The target was a DUF3892 domain-containing protein. Its binding site ran from a strand onto one face of a helix and the following loop.

Target sequence: MSERKQISCINKNDRSSAYERIASVGGTHNGLRWKLSLSTAILAIENKTSSFYTSVGGHVRNVIVSTRNGVKYLKTEADHDTPDNLLSLPECP

Starting minibinder, 67 residues: QFLSGFSESERKVLYEFINENIEWFIKSPEQARSLFFELARAIKGKDETEKEVLLKVFLAKARRLAQ

In silico complex, binder last:
């Protein structure tokens, strides 16, 4: 029963660590723009109320929660470690 | 219960949850209070879209605890 939404944009903060640089994720779902803080997106994934994916160059990739040094972050399944595929997305308006 | 941050429809969902799970609130009042305080803090400063998502998340957690 989780809603599946495409992440097509992010907002970055000024943190030096790539693991902590994503502040928000967003996109368009059913014609309406949406945006969530990183913490809310993580909670939604963990509690199975939403799932997220990216679609870049015709490649659909699931977004997952990962942990580094006890700190949770988001990445795609295609990312080796740092969330490089998410970090390459344009800024949300 | 702290309801000021929710719409009328969201408050109705909360009241229905409470009525359906009243025994949990009676038997585990501190667990219930702690979860709803966490929700109240999480929604501060959030827009309506994010509040709706957070409400769904926290009720999913609460339903698992109330079982």
């Amino acid at each position: 029963m989780s809603e599946r939404k495409q992440i097509s944009c992010i907002n970055k903060n000024d943190r030096s660590s790539a693991y902590e640089r994503i502040a928000s994720v967003g996109g368009t779902h059913n014609g309406l723009r949406w945006k969530l803080s990183l913490s809310t997106a993580i909670l939604a994934i963990e509690n199975k109320t939403s799932s997220f994916y990216t679609s870049v160059g015709g490649h659909v990739r699931n977004v997952i929660v990962s942990t580094r040094n006890g700190v949770k972050y988001l990445k795609t399944e295609a990312d080796h470690d740092t969330p490089d595929n998410l970090l390459s997305l344009p800024e949300c308006p | 219960q702290f309801l000021s941050g929710f719409s009328e429809s969201e408050r109705k969902v909360l009241y229905e949850f409470i009525n359906e799970n009243i025994e949990w609130f009676i038997k585990s009042p501190e667990q219930a209070r702690s979860l709803f305080f966490e929700l109240a803090r999480a929604i501060k400063g959030k827009d309506e879209t994010e509040k709706e998502v957070l409400l769904k998340v926290f009720l999913a957690k609460a339903r698992r605890l109330a079982q």

The binder's helix 3 lay across this site, reaching from target L36 and S37 on the strand, past T40, L43, A44 and N47 on the helix, to target T49 in the loop. All structures and binding effects described here were computed, not measured. Each step mutated the incumbent, the best design up to that point.

## Step 1: V57Y

Binder V57, on helix 3, sat against target L43, A44, N47 and T49. V57Y left the design a far weaker predicted binder. No reliable pose emerged, suggesting that the aromatic ring was too large for this patch.

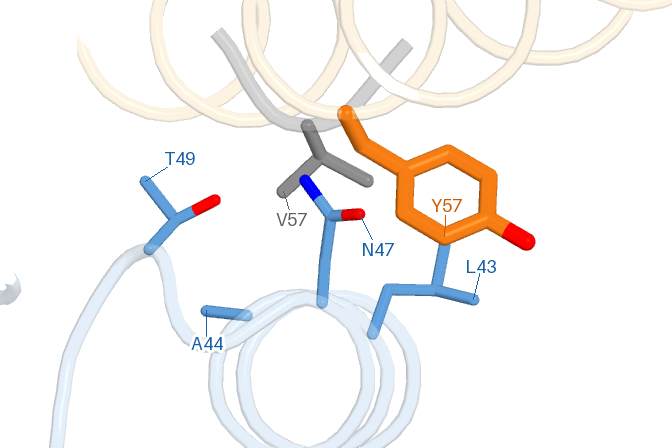
V57Y beside target L43, A44, N47 and T49, with the old side chain gray, the new one orange and target residues blue. Dashes in these pictures mark polar contacts in a single prediction; the discussion ignores those that don't recur across predictions.

## Step 2: V57Q

V57Q put a flexible amide at the same patch. This variant was predicted to bind much less tightly than the incumbent. Its placement was uncertain; glutamine probably matched target L43 and A44 poorly, being longer and more polar than valine.

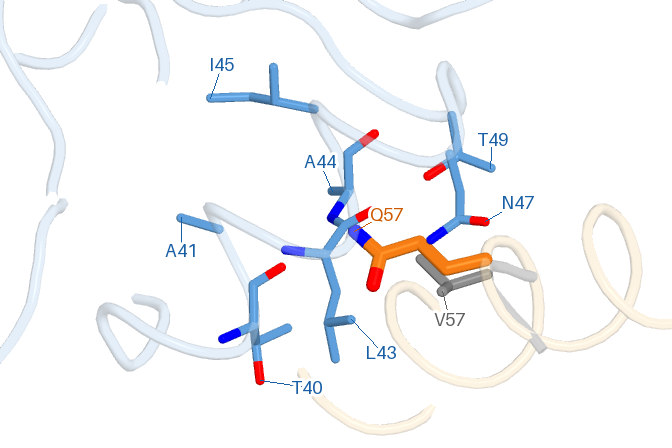
V57Q overlaid on the earlier pose, near target L43, A44, N47 and T49.

## Step 3: E50H/V57M/K61S

On helix 3, binder E50 touched target L36 and T40 and hydrogen-bonded to S37 and T40, while binder V57 met the target helix and K61 leaned on its N47. For E50H/V57M/K61S, computed binding strength shrank sharply. The complex could not be modelled with confidence. Lost hydrogen bonds or crowding by methionine were plausible causes, but could not be separated.

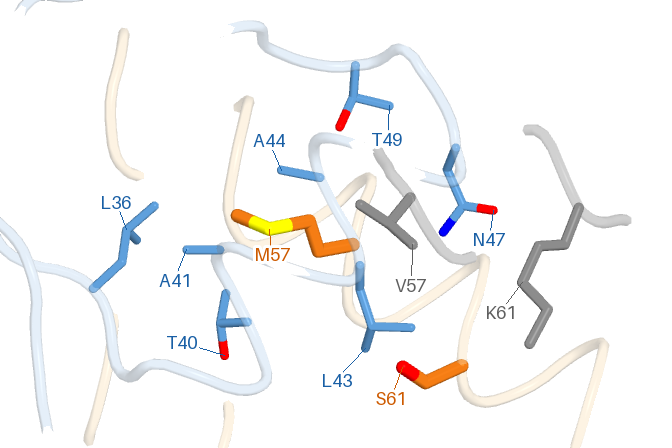
V57M and K61S with target L43, A44, N47 and T49.

## Step 4: E50Y/L54T/A60L

Binder E50 and L54 both contacted target T40; A60, further along helix 3, grazed target N47 and T49. What E50Y/L54T/A60L did was greatly reduce predicted binding. No dependable pose remained, perhaps because both polar and nonpolar contacts around target T40 were disturbed.

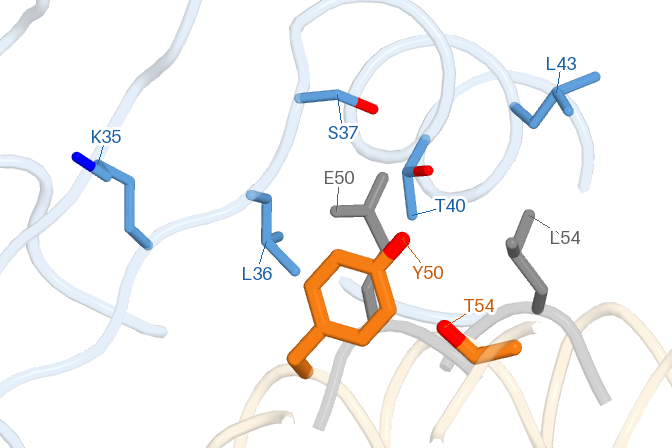
E50Y and L54T with target L36, S37, T40 and L43.

## Step 5: T49I/E50D

Binder T49, on helix 3, had no stable target contact, while its neighbour E50 hydrogen-bonded to target S37 and T40. With T49I/E50D swapped in, the design ended up a stronger predicted binder and replaced the start as incumbent. I49 brushed the target strand from R33 to L36. D50 kept glutamate's contacts and added a hydrogen bond to the backbone of target S37. Either that bond or the extra nonpolar surface could have helped.

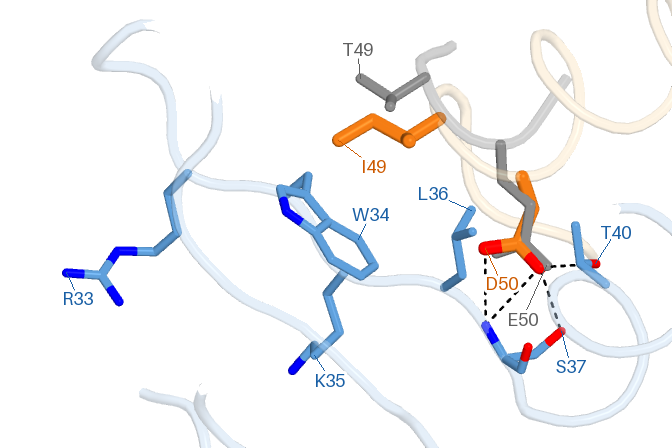
T49I and E50D beside target R33 through S37 and T40.

## Step 6: E23A

Binder E23, on helix 1, made no lasting contact with the target. E23A left a much weaker binder in the prediction. The pose became uncertain, which the interface contacts did not explain.

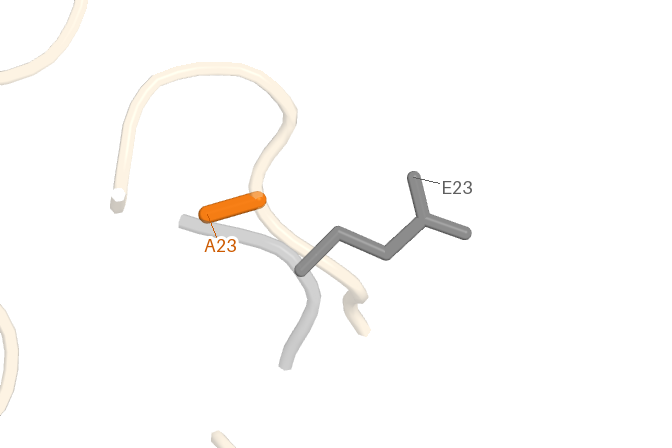
E23A overlaid on the earlier pose, with no target residue close enough to draw.

## Step 7: Y15R/E23A/D50E

Binder Y15 and E23, on helix 1, lacked steady target contacts; D50 engaged target L36, S37 and T40. The Y15R/E23A/D50E variant was predicted to bind more tightly than the incumbent and was carried forward. R15 and A23 stayed off the interface, and E50 kept aspartate's contacts except the backbone bond. Nothing there explained the gain, but E23A's effect apparently depended on its companions.

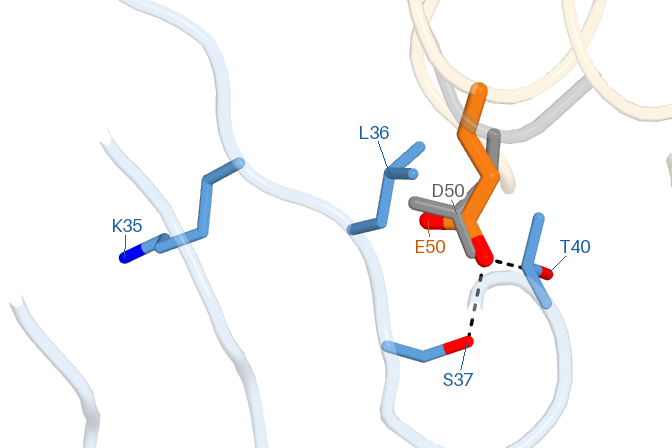
D50E with target K35, L36, S37 and T40.

## Step 8: S4K/I49T

Binder S4 lay in a loop with no regular target partner, while I49 now rested against target W34. For S4K/I49T, modelled binding strength fell. K4 found no partner either, and binder T49 only skimmed target W34. Lost hydrophobic packing seemed the likelier cause, though S4K could have contributed.

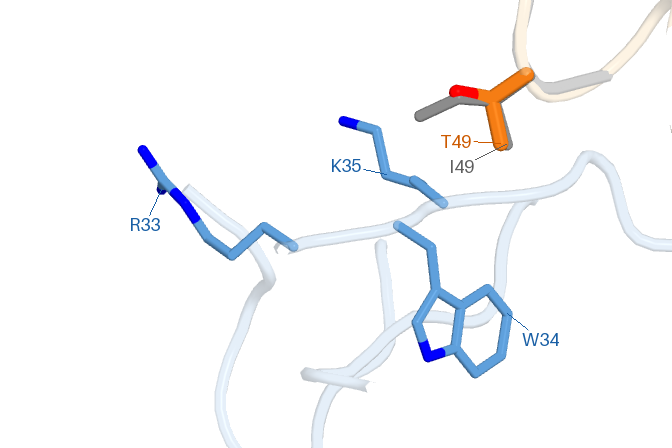
I49T with target R33, W34 and K35.

## Step 9: V53N/L54Q

On helix 3, binder V53 covered target L36 and T40, and binder L54 also met that threonine. The effect of V53N/L54Q was to cut predicted binding severely. No convincing pose was found, probably because two amides were poor substitutes for nonpolar side chains at the centre of the interface.

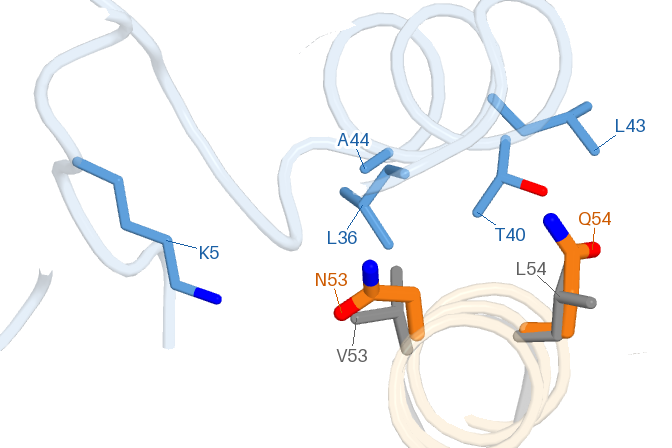
V53N and L54Q overlaid on the earlier pose, near target L36, T40, L43 and A44.

## Step 10: W24L

Binder W24, on helix 1, had no persistent target contact. With W24L in place, the design came out a stronger predicted binder and became the incumbent. L24 also stayed off the interface, and binder V57 lost its contact with target T49. The contacts offered no clear reason; an indirect effect through the binder's own packing was possible.

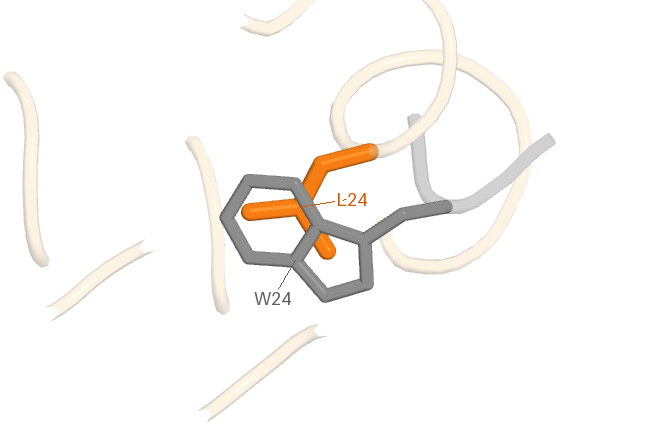
W24L, with no target residue near enough to show.

## Step 11: E50D/K51L/K61R

Binder E50 now bonded to the backbone of target S37 alongside its earlier contacts. Also on helix 3, K51 had no steady partner and K61 touched target N47. E50D/K51L/K61R left the design a far weaker predicted binder. All three positions kept their contact patterns, and binder V57 regained target T49, so the loss went unexplained. Aspartate had been part of the gain in step 5, making it hard to blame alone.

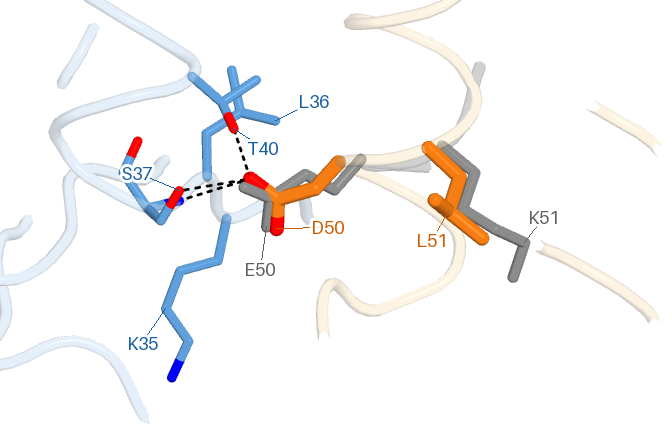
E50D and K51L with target K35, L36, S37 and T40.

## Step 12: K46Y

Binder K46, in a loop, lightly touched target S37. The K46Y variant was expected to bind less tightly than the incumbent. Tyrosine made fuller contact with that serine, so added contact did not guarantee a benefit. Losing lysine's charge or flexibility may have cost more.

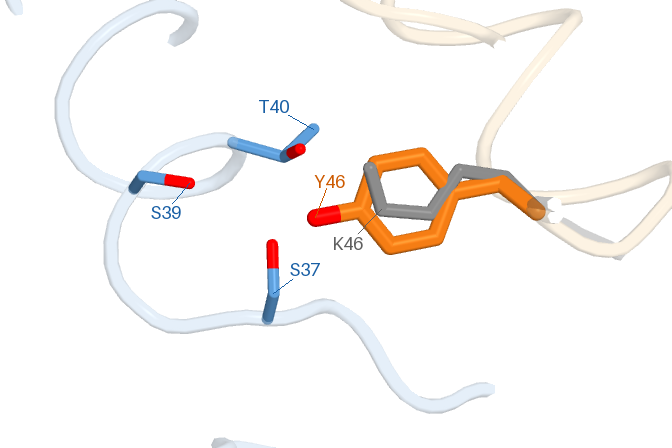
K46Y with target S37, S39 and T40.

## Step 13: E50M/K56D/R64K

Along helix 3, binder E50 hydrogen-bonded to target S37 and T40, K56 grazed target E3 and T49, and R64 hydrogen-bonded to target N47. For E50M/K56D/R64K, computed binding strength dropped steeply. The binder had no trustworthy placement. Hydrogen bonds at both ends may have suffered, and D56 may have repelled target E3.

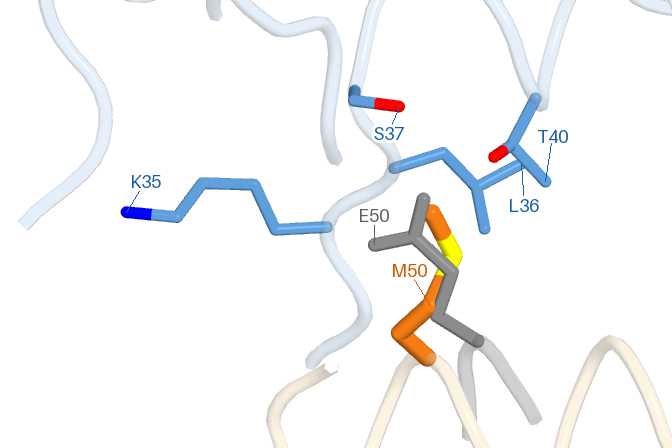
E50M with target K35, L36, S37 and T40.

## Step 14: K46Y/E50L/V57L

Binder K46 skimmed target S37, E50 bonded to it, and V57 fitted against target L43, A44 and N47. What K46Y/E50L/V57L did was lower predicted binding drastically. Unlike K46Y alone, it gave no settled pose. That implicated the leucines, one unable to form glutamate's side-chain hydrogen bonds and the other bulkier than valine.

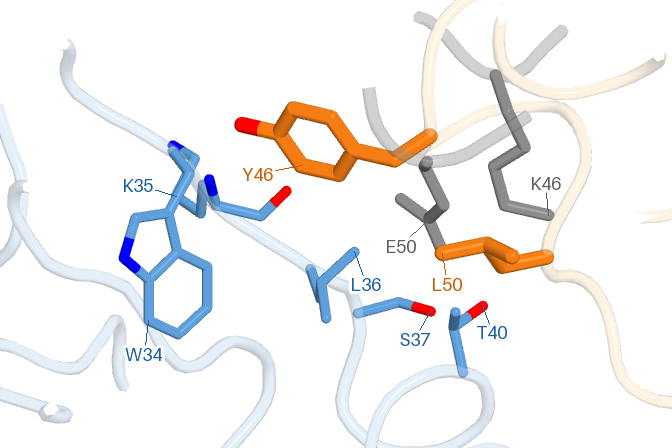
E50L and K46Y overlaid on the earlier pose, near target W34 through S37 and T40.

## Step 15: E50N/V53M

Binder E50 and V53 shared contacts with target L36 and T40. With E50N/V53M swapped in, the design ended up a much weaker predicted binder. Its pose was unresolved. A neutral amide may have accepted hydrogen bonds less well than the carboxylate, or methionine may have been too long.

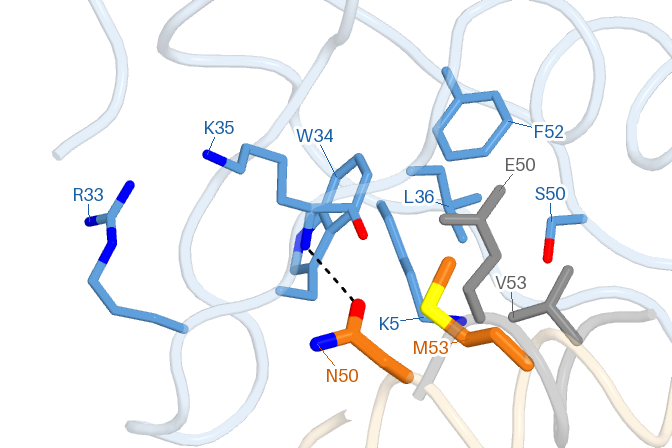
E50N and V53M with target K5, R33 through L36, S50 and F52.

## Step 16: I49S

Binder I49 lay against target W34 on the strand. I49S left the design a weaker predicted binder. Serine only brushed target K35, while binder V57 regained target T49. This single mutation supported the inference from step 8 that the tryptophan favored a hydrophobic neighbour.

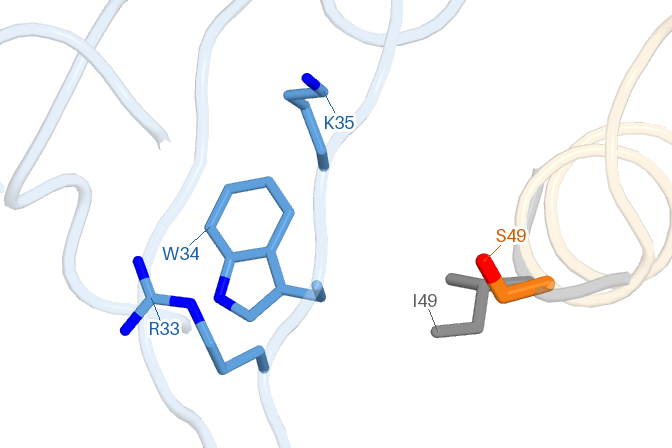
I49S with target R33, W34 and K35.

## Final design and target preferences

The best design came from step 10 and carried Y15R/E23A/W24L/T49I. It was predicted to bind far better than the start, with a confidently modelled interface.

Final sequence: QFLSGFSESERKVLREFINENIALFIKSPEQARSLFFELARAIKGKDEIEKEVLLKVFLAKARRLAQ

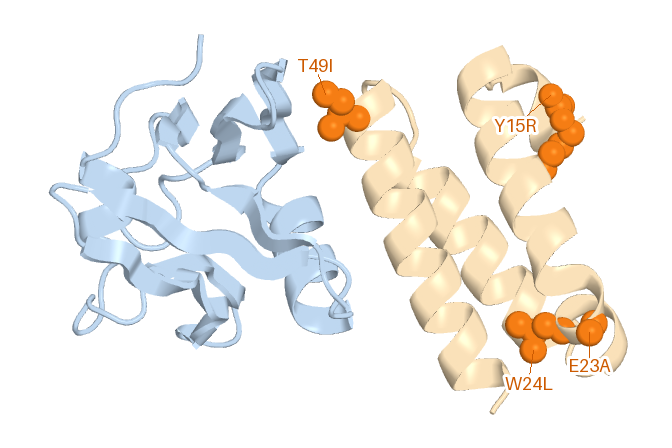
The final complex, with the target pale blue, the binder pale orange and side chains differing from the start as orange spheres.

The predictions favored an interface carried by binder helix 3, with a hydrophobic residue at 49 against target W34 and a carboxylate at 50 bonding to target S37 and T40. They favored compact nonpolar side chains in the middle: binder V53 and L54 around target T40, and binder V57 against target L43, A44 and N47. The long, basic binder residues K61 and R64 also met target N47, though neither was tested alone. Helix 1 mattered too, without steady target contact.

The clearest things to avoid were a bulky or polar residue at binder position 57, a small polar one at 49 and tyrosine at 46. Removing the acid at 50 or replacing V53 or L54 also always accompanied large predicted losses, although those mutations were tried only in combinations.